The target is the F-box protein At5g18160 from Arabidopsis thaliana. Its site is a patch of aromatic and aliphatic side chains on β-strands, bordered by loops rich in charged residues. The binder is a nanobody, examined as a ranked series of variants. All structures are predicted, and the changes in binding are computed from them rather than measured.

Target sequence: MDKQDEKKQGTTKSSSTLTTRCSHGNHISQSNSIPLDITIEILSRLPAKSIVRSRSVSKLWSSITTTPEFIKHRSKKTSPPCVLLIFRKHDKLIVFSSPQHQNTYSHVQDYHIEIPKNGFIRRLDSVHGLICLEGSKQLVICNPTLKRFFPLPEPQGTGDEYNVGGFLGYEPIEGKYKALCIVRGWNTQVLTLEIQESWRVTKPGYTHWPTKDTGRCINGVIYYKAIIFDRVPRHVIFGFDLRYEEFTHIEFPMRNYDRFLMVSYEGRLALISSTSSVVEIWSLEDAGNRKWSYEQFHLCLPPNTSLKGVIDAGELIYTGFSLNRSFCVVYFDPKKNNIRETKFQGIADNQIWQPDRLGFDLVNDFYVLPNHIESFISF

Starting nanobody: EVQLVESGGRLVRTGGSLRLSCAASGFTFSSYIMGWFRQAPGKEREVVAMIDFSGGSTMHADFVKGRFTISRDNAKNTVYLQMNSLKPEDTAVYYCARIEYIDFETGREDYWGQGTQVTVSS

Predicted structure:
Amino acid sequence: MDKQDEKKQGTTKSSSTLTTRCSHGNHISQSNSIPLDITIEILSRLPAKSIVRSRSVSKLWSSITTTPEFIKHRSKKTSPPCVLLIFRKHDKLIVFSSPQHQNTYSHVQDYHIEIPKNGFIRRLDSVHGLICLEGSKQLVICNPTLKRFFPLPEPQGTGDEYNVGGFLGYEPIEGKYKALCIVRGWNTQVLTLEIQESWRVTKPGYTHWPTKDTGRCINGVIYYKAIIFDRVPRHVIFGFDLRYEEFTHIEFPMRNYDRFLMVSYEGRLALISSTSSVVEIWSLEDAGNRKWSYEQFHLCLPPNTSLKGVIDAGELIYTGFSLNRSFCVVYFDPKKNNIRETKFQGIADNQIWQPDRLGFDLVNDFYVLPNHIESFISF
Amino acid sequence: EVQLVESGGRLVRTGGSLRLSCAASGFTFSSYIMGWFRQAPGKEREVVAMIDFSGGSTMHADFVKGRFTISRDNAKNTVYLQMNSLKPEDTAVYYCARIEYIDFETGREDYWGQGTQVTVSS
Repeated sequence: MDKQDEKKQGTTKSSSTLTTRCSHGNHISQSNSIPLDITIEILSRLPAKSIVRSRSVSKLWSSITTTPEFIKHRSKKTSPPCVLLIFRKHDKLIVFSSPQHQNTYSHVQDYHIEIPKNGFIRRLDSVHGLICLEGSKQLVICNPTLKRFFPLPEPQGTGDEYNVGGFLGYEPIEGKYKALCIVRGWNTQVLTLEIQESWRVTKPGYTHWPTKDTGRCINGVIYYKAIIFDRVPRHVIFGFDLRYEEFTHIEFPMRNYDRFLMVSYEGRLALISSTSSVVEIWSLEDAGNRKWSYEQFHLCLPPNTSLKGVIDAGELIYTGFSLNRSFCVVYFDPKKNNIRETKFQGIADNQIWQPDRLGFDLVNDFYVLPNHIESFISF
Repeated sequence: EVQLVESGGRLVRTGGSLRLSCAASGFTFSSYIMGWFRQAPGKEREVVAMIDFSGGSTMHADFVKGRFTISRDNAKNTVYLQMNSLKPEDTAVYYCARIEYIDFETGREDYWGQGTQVTVSS
């Protein structure tokens, strides 16, 4: 039992029969027949659902699967990425998960959220398996794998109203999550997501307000569209380097920037615009020299679909509803010039689309989060 | 339909005070950064002040610092510009603006009101 029993580390790394740490520094020698590293290997092969369930069934398995060692070992294995499909009905988020390129889906869970004063949620992205949500006075981290919410501490200086954008990022060199918050347009703060961390004030060089568009974390940098206060307000892309905690900003390469979605494309920051027949892609080649490349592709999209994102393999994702209310996902590969449509039968039969007693369907928003992976991190 | 209606502009003497109002409708007012801009004859439009979603953070141009104050009342969907110690150089048409909200799916641009004339006489 004694799930609080942990000590630092048992620390022997030569054979696999000793370990550096259990959650509270104890030594878990003498399970007799199976060394800890073998147990970690066996448990790490289970589906995420089984791992989560096993924590409620066995104190030993709960102890093992919550350790940093297990989490690190599991993260070395490639989990298949999926697309999260999130539908908002008022204060409720209805979350589905679908393996990329498949027409199957699973209901993950419904979440109840605190509605921001502006009436919608704009900053949804999956960042190394976690989602950042804006609450009334704090950011809240959602872990769909664990089906848990982790409220962050309140940022400094929020006063009575919370009015700022918040972003989650993942720094891949140190393997740490960080959150960026911009309070009142000038008070920028960063938090390393670890136990007992607090917000630190940063210096962005310019007072700015993030726009309502989605931010993106790419290679340890959080990018977001913002407005710099200047004699003439300037719309720019800010970059916050998570390792050095430093700000830069980049001019848009075009004048009609409001028609371009900010994404990761081929490992780089990119801006993509799509009509039903033309896709334009601007890719950032060199942030230091602010050089962009431009490509244009032709396609023929089904009606009533719109661009939602890009998967890591380089395909563009479009979603929409057909005339028979089937939800469809279209993948376009610009390099192969091929389109594949996937229809999700039954999603139209879900309660998402049931009218209220007045016949009105109140799906307020929906979000498509590509490249979602499992995460067993908790805070 | 988005509408921004400025009011309160008039003729005042140097050193006087004036309060401009901008009534907003047709959008979720509390979701947008708002601003006051001005355009004097023969000059380009320039920012006077901007205010964040809640009214908790404001920015003012250096040429009005200490004299003008932007504020907003989200319950009344209204943004204000209090103008004190007016100078002849402040003579301009003052515009309320909803600062560009960029969302790829909505694709919306900045929206401007029709303007209200402020004239400062010596």

Numbering runs sequentially along each chain, not by an antibody scheme. At the start, binder Ile33, Met50 and Met59 gather around target Trp209, while framework residues Phe37 and Val47 meet the target stretch from Phe229 to Pro233. Each trial is made from, and compared with, the best design so far, called the reference.

Trial 1 makes the edit M59Y in CDR2, where the methionine lies against target Thr207, Trp209 and Phe229. The edit is computed to be unfavorable and is dropped. The variant cannot be placed reliably, so its contacts offer no explanation.

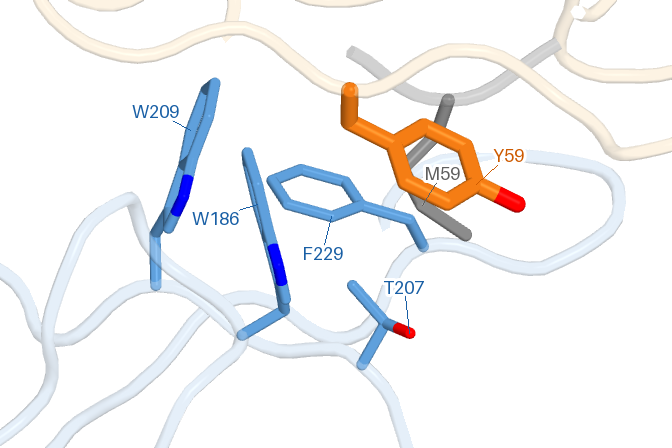
M59Y, with the old side chain in gray, the new one in orange, and target Trp186, Thr207, Trp209 and Phe229 in blue. Here and below, any dashes link polar atoms that lie close in one sampled model; some don't hold up in repeat predictions, and the text doesn't count them.

Trial 2, M59F/E100L, replaces the same methionine together with a CDR3 glutamate that sits near the like charge of target Asp258. The pair is expected to hurt, and the starting design remains the reference. Again the binding geometry is uncertain. The phenyl ring may fit poorly, but the leucine could also be responsible.

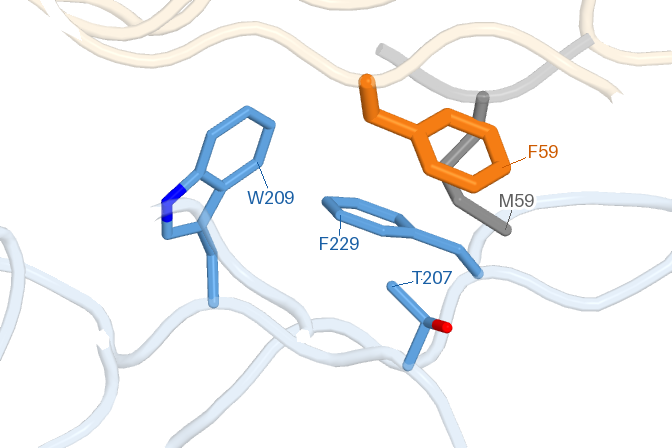
M59F beside target Thr207, Trp209 and Phe229.

In trial 3, S30N/E105D, the CDR1 serine only grazes target Asn118 and the CDR3 glutamate has no consistent partner. The edits are predicted to be tolerated, without gain, and are not kept. Binder Asn30 hydrogen-bonds to the backbone of target Asn118, and Asp105 forms a salt bridge with target Arg255, while binder Gly56 loses its backbone bond to target Arg184. The new polar contacts may only repay that loss and the cost of displacing water.

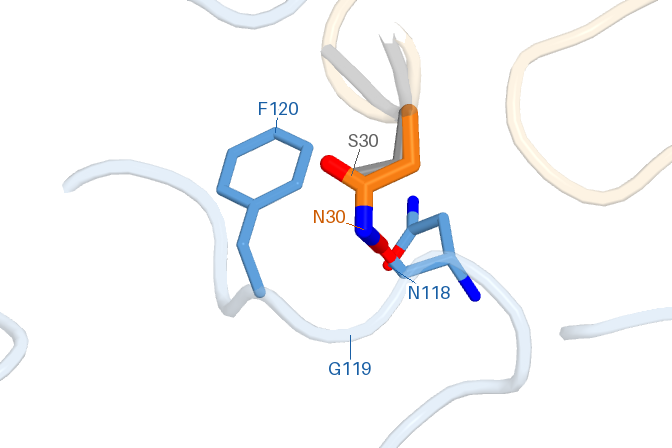
S30N near target Asn118, Gly119 and Phe120, with the old binder superimposed on the new pose.

Trial 4 combines two CDR2 edits, F53Y/M59W. Binder Phe53 makes marginal contact with target Pro210 and Lys212, and Met59 rests on the patch around target Trp209. The combination is predicted to stabilize the complex and becomes the reference. Tyr53 lies against target Arg122 and hydrogen-bonds to the backbone of Pro210 and Lys212, while Trp59 covers target Phe229 and Pro233. The nanobody shifts, giving up framework contacts for new ones from CDR1 and CDR3. The added hydroxyl plausibly anchors this arrangement, although the trial does not separate the edits.

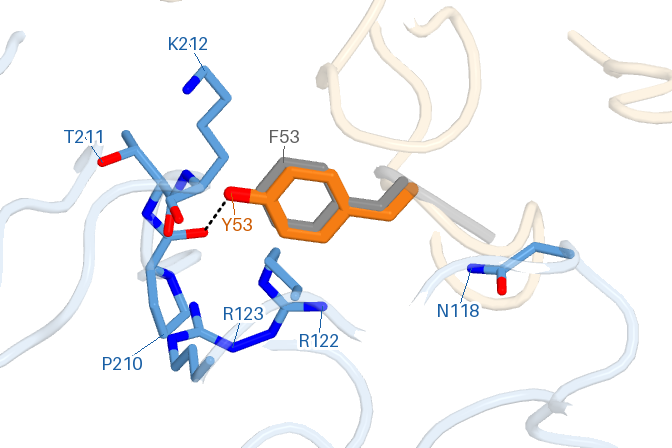
F53Y among target Arg122, Pro210, Thr211 and Lys212, with the old binder superimposed on the new pose.

Trial 5, W59I, removes the indole from target Phe229 and Pro233. This is predicted to destabilize the complex, so tryptophan stays. Ile59 touches target Thr207, Trp209 and Phe229, as methionine did, and the pose moves. Binder Glu44 and Glu46 gain salt bridges to target Arg231, but Tyr53 loses its bond to target Pro210, and some CDR1 contacts disappear. Position 59 thus seems to influence how the whole nanobody sits.

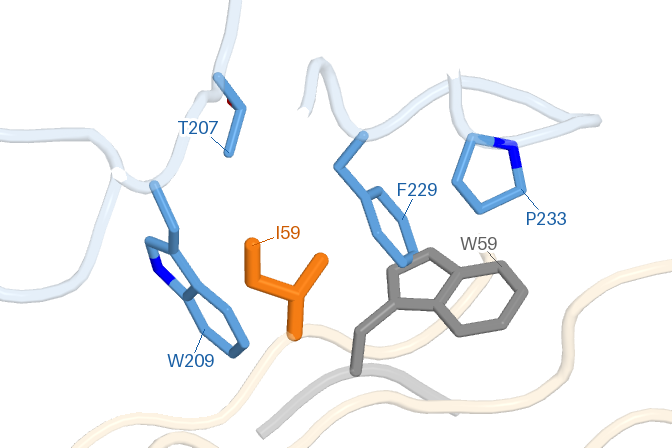
W59I with target Thr207, Trp209, Phe229 and Pro233.

Trial 6, Y53F/E100M, alters the tyrosine bonded to the backbone of target Pro210 and Lys212, and the glutamate now resting against target Thr211. The result is computed to be strongly unfavorable, and neither edit is retained. No dependable pose emerges. Phenylalanine lacks the hydroxyl needed for those bonds, which is a plausible cause, though the methionine may contribute.

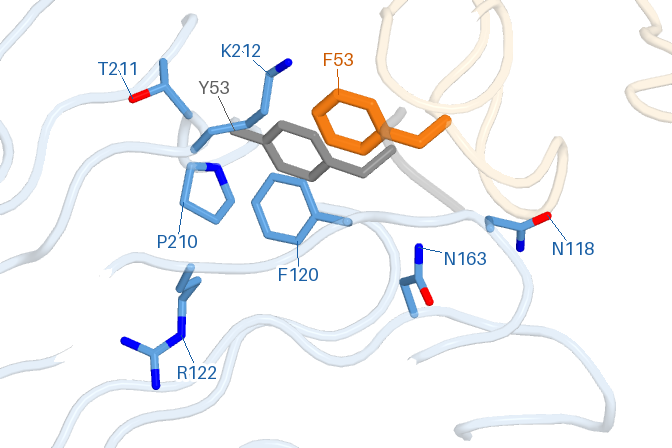
Y53F surrounded by target Phe120, Arg122, Pro210 and Lys212.

Trial 7, Y53F/S57V, pairs the same hydroxyl removal with an edit to a CDR2 serine that contacts target Arg184 and Trp209. It is predicted to be highly damaging and is set aside. The model reaches no clear placement, so the effect of a bulkier, nonpolar valine cannot be told apart from that of the phenylalanine.

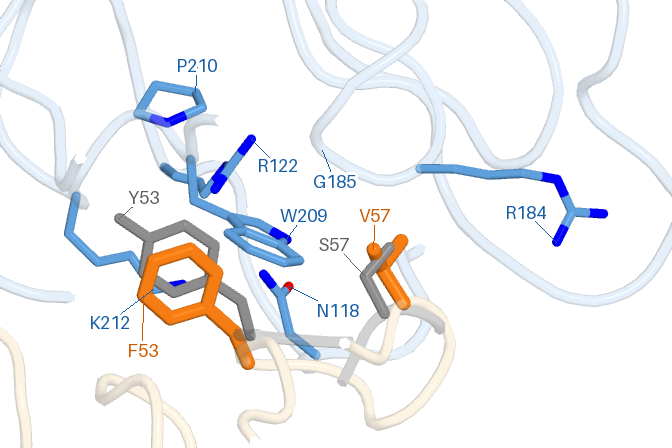
Y53F/S57V with target Arg122, Arg184, Trp209, Pro210 and Lys212.

In trial 8, Y53F/S57T, the tyrosine again becomes phenylalanine, while the serine beside target Arg184 and Trp209 becomes threonine, which keeps a hydroxyl. This pair is also expected to hurt severely, and the reference stands. The pose is again unresolved. Y53F is common to trials 6 to 8, which points to the tyrosine hydroxyl as important, although none of them tests it alone.

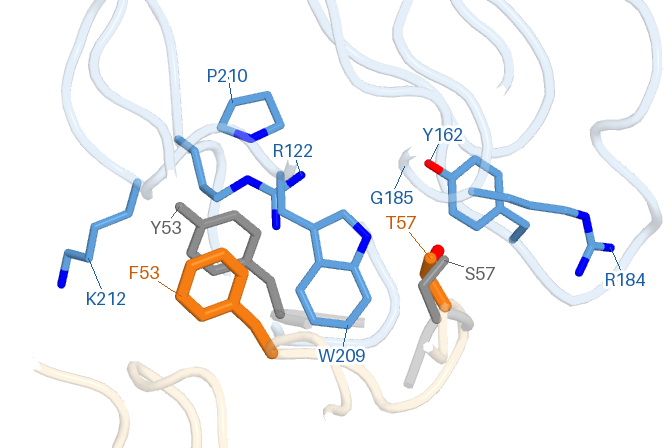
Y53F/S57T with target Arg122, Tyr162, Arg184, Trp209 and Pro210.

Trial 9 introduces I99H in CDR3, where the isoleucine leans on target Ile227. The edit is computed to be neutral and is not carried forward. His99 still reaches Ile227 and adds a hydrogen bond to target His235, and CDR2 gains polar contacts. Binder Met50 and Glu100, however, part from target Phe229 and Thr211, respectively, so gains and losses may cancel.

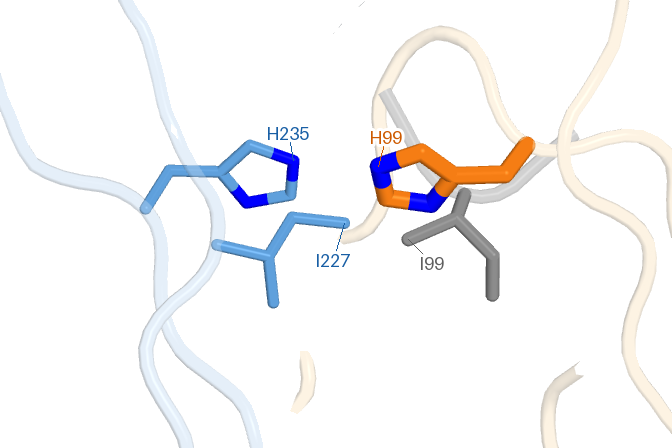
I99H next to target Ile227 and His235.

Trial 10, I99P, replaces the same isoleucine against target Ile227. The edit is predicted to be highly advantageous, and this variant becomes the reference. Pro99 gives up that contact, and its backbone hydrogen-bonds to target His235. Binder Phe104 now meets Ile227, and binder Ser31 reaches target Lys212. Because proline restricts the backbone, it may hold CDR3 in a shape suited to the site. A bond to His235 seems insufficient as an explanation, since histidine also forms one.

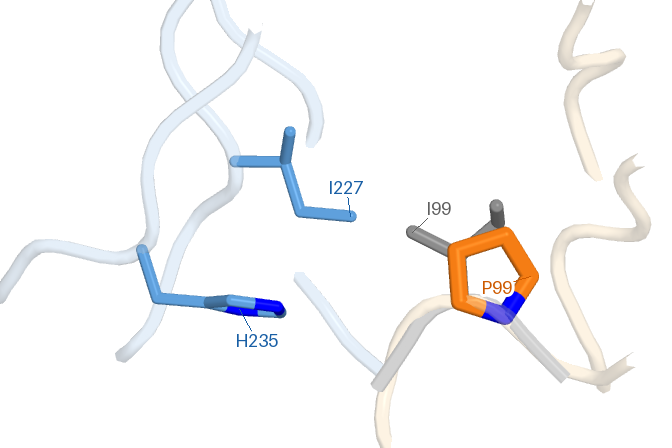
I99P next to target Ile227 and His235.

Trial 11 is S31D/D52Y. In CDR1, Ser31 touches target Phe120 and Lys212 and bonds through its backbone to Arg122; in CDR2, Asp52 lies against target Trp209. Together the edits are expected to help, and both enter the reference. Asp31 retains only the Phe120 contact. Tyr52 stays on Trp209 and hydrogen-bonds to target Arg122 and the Pro210 backbone, while binder Tyr53 recovers a bond to the Lys212 backbone that the previous reference lacks. An aromatic ring probably suits the neighboring indole better than a carboxylate does, but Asp31 may also benefit from the basic surroundings.

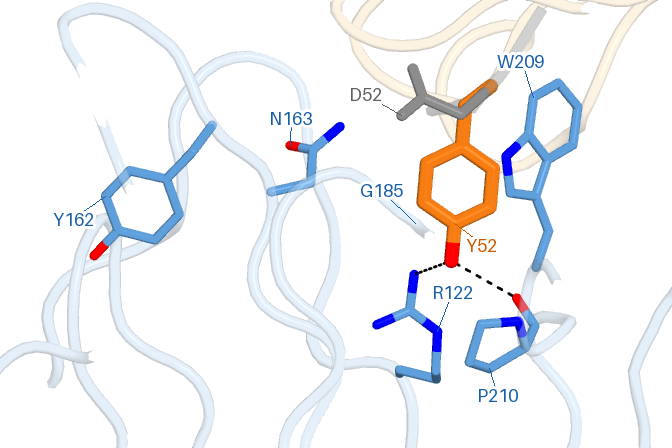
D52Y among target Arg122, Asn163, Trp209 and Pro210.

Trial 12, W59L, replaces a tryptophan that now spans target Trp209, Phe229 and Pro233. Leucine is predicted to be tolerated, with no advantage, so the reference is unchanged. Leu59 contacts target Thr207, Trp209 and Phe229 in a shifted pose, which gains framework contacts at the expense of those from binder Asp31 and Ser57. The contrast with isoleucine could reflect side-chain shape or support from the edits adopted since; the contacts do not settle which.

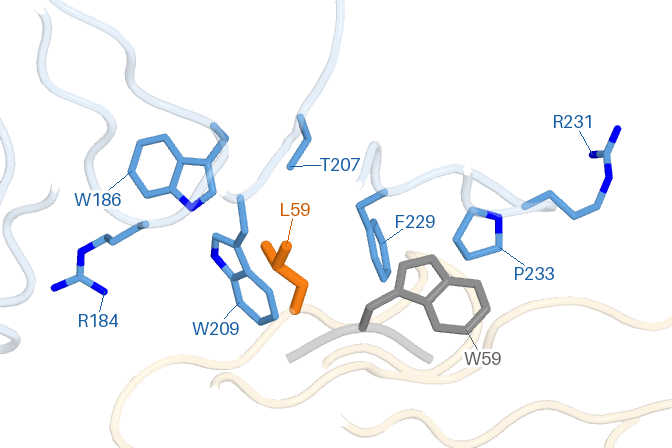
W59L with target Thr207, Trp209, Phe229 and Pro233.

Trial 13 applies Y53L/G56Y in CDR2. The tyrosine sits among target Phe120, Arg122, Thr211 and Lys212, bonded to the backbone of the last, whereas the glycine scarcely reaches target Glu161. The pair is predicted to destabilize the complex and is discarded. Leu53 only brushes target Arg122 and Asn163. Tyr56 settles against target Arg184, but binder Tyr52 and Ser57 lose their bonds to the target backbone. Loss of the tyrosine at 53 is a likely cause, although added bulk at 56 may also disturb the loop.

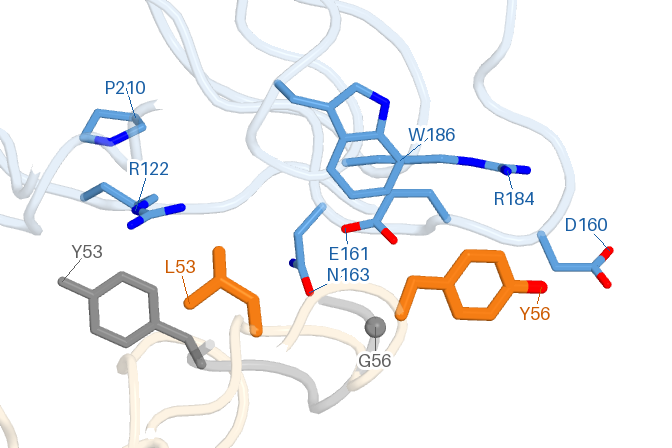
Y53L/G56Y with target Arg122, Glu161, Asn163 and Arg184.

Trial 14, G56K/Y101N, changes the glycine near target Glu161 and a CDR3 tyrosine lying against target Asp258. Computed binding is essentially unchanged, and the edits are not adopted. Lys56 runs alongside target Asp160 and Glu161 and bonds through its backbone to Arg184, while Asn101 hydrogen-bonds to Asp258. Binder Ser57 loses its own bond to Arg184, suggesting an exchange of polar contacts of similar worth.

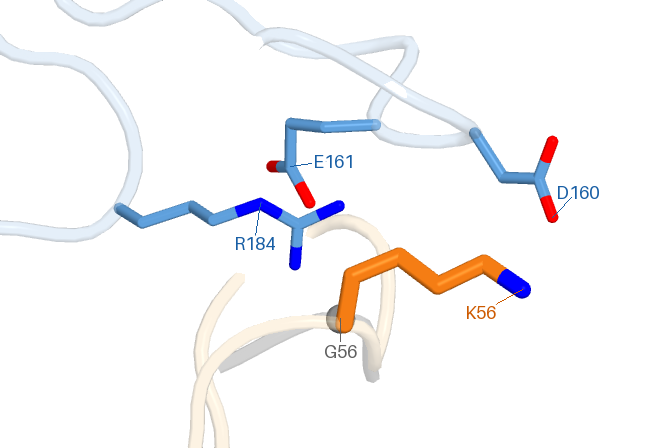
G56K beside target Asp160, Glu161 and Arg184.

The best design overall is that of trial 11. It carries S31D/D52Y/F53Y/M59W/I99P, has a confidently modelled interface, and is computed to be far more favorable than the start.

Final nanobody: EVQLVESGGRLVRTGGSLRLSCAASGFTFSDYIMGWFRQAPGKEREVVAMIYYSGGSTWHADFVKGRFTISRDNAKNTVYLQMNSLKPEDTAVYYCARPEYIDFETGREDYWGQGTQVTVSS

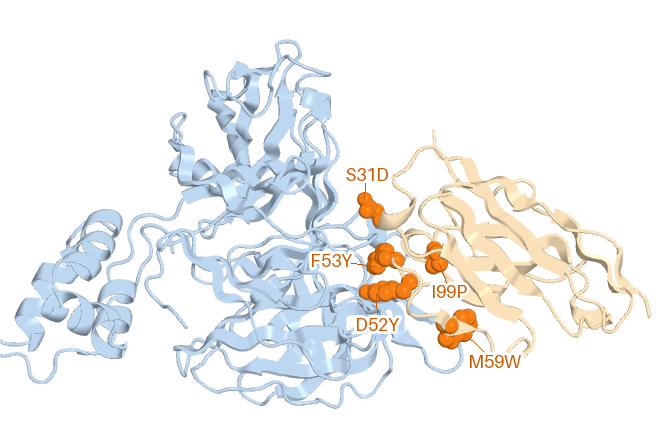
The final complex, with the target in pale blue, the binder in pale orange, and side chains that differ from the start as orange spheres.

The predictions favor a binder that covers target Trp209, Phe229 and Pro233 with nonpolar side chains, here Ile33, Val47, Met50 and Trp59, with leucine an acceptable alternative at 59 in the final background. Beside this patch they favor tyrosines at binder positions 52 and 53, which combine ring packing with hydrogen bonds to the target backbone at Pro210 and Lys212. In CDR3 they favor proline at 99, the clearest gain from a single edit, in a loop that sets Phe104 against target Ile227 and pairs Asp103 and Glu105 with target Arg255.

The predictions argue against phenylalanine or leucine at binder position 53, though each accompanies another edit. They also disfavor tyrosine, isoleucine and possibly phenylalanine at 59 in the backgrounds tried. Extra polar contacts at the rim, from binder positions 30, 56 and 101, bring no predicted net gain in the combinations tested.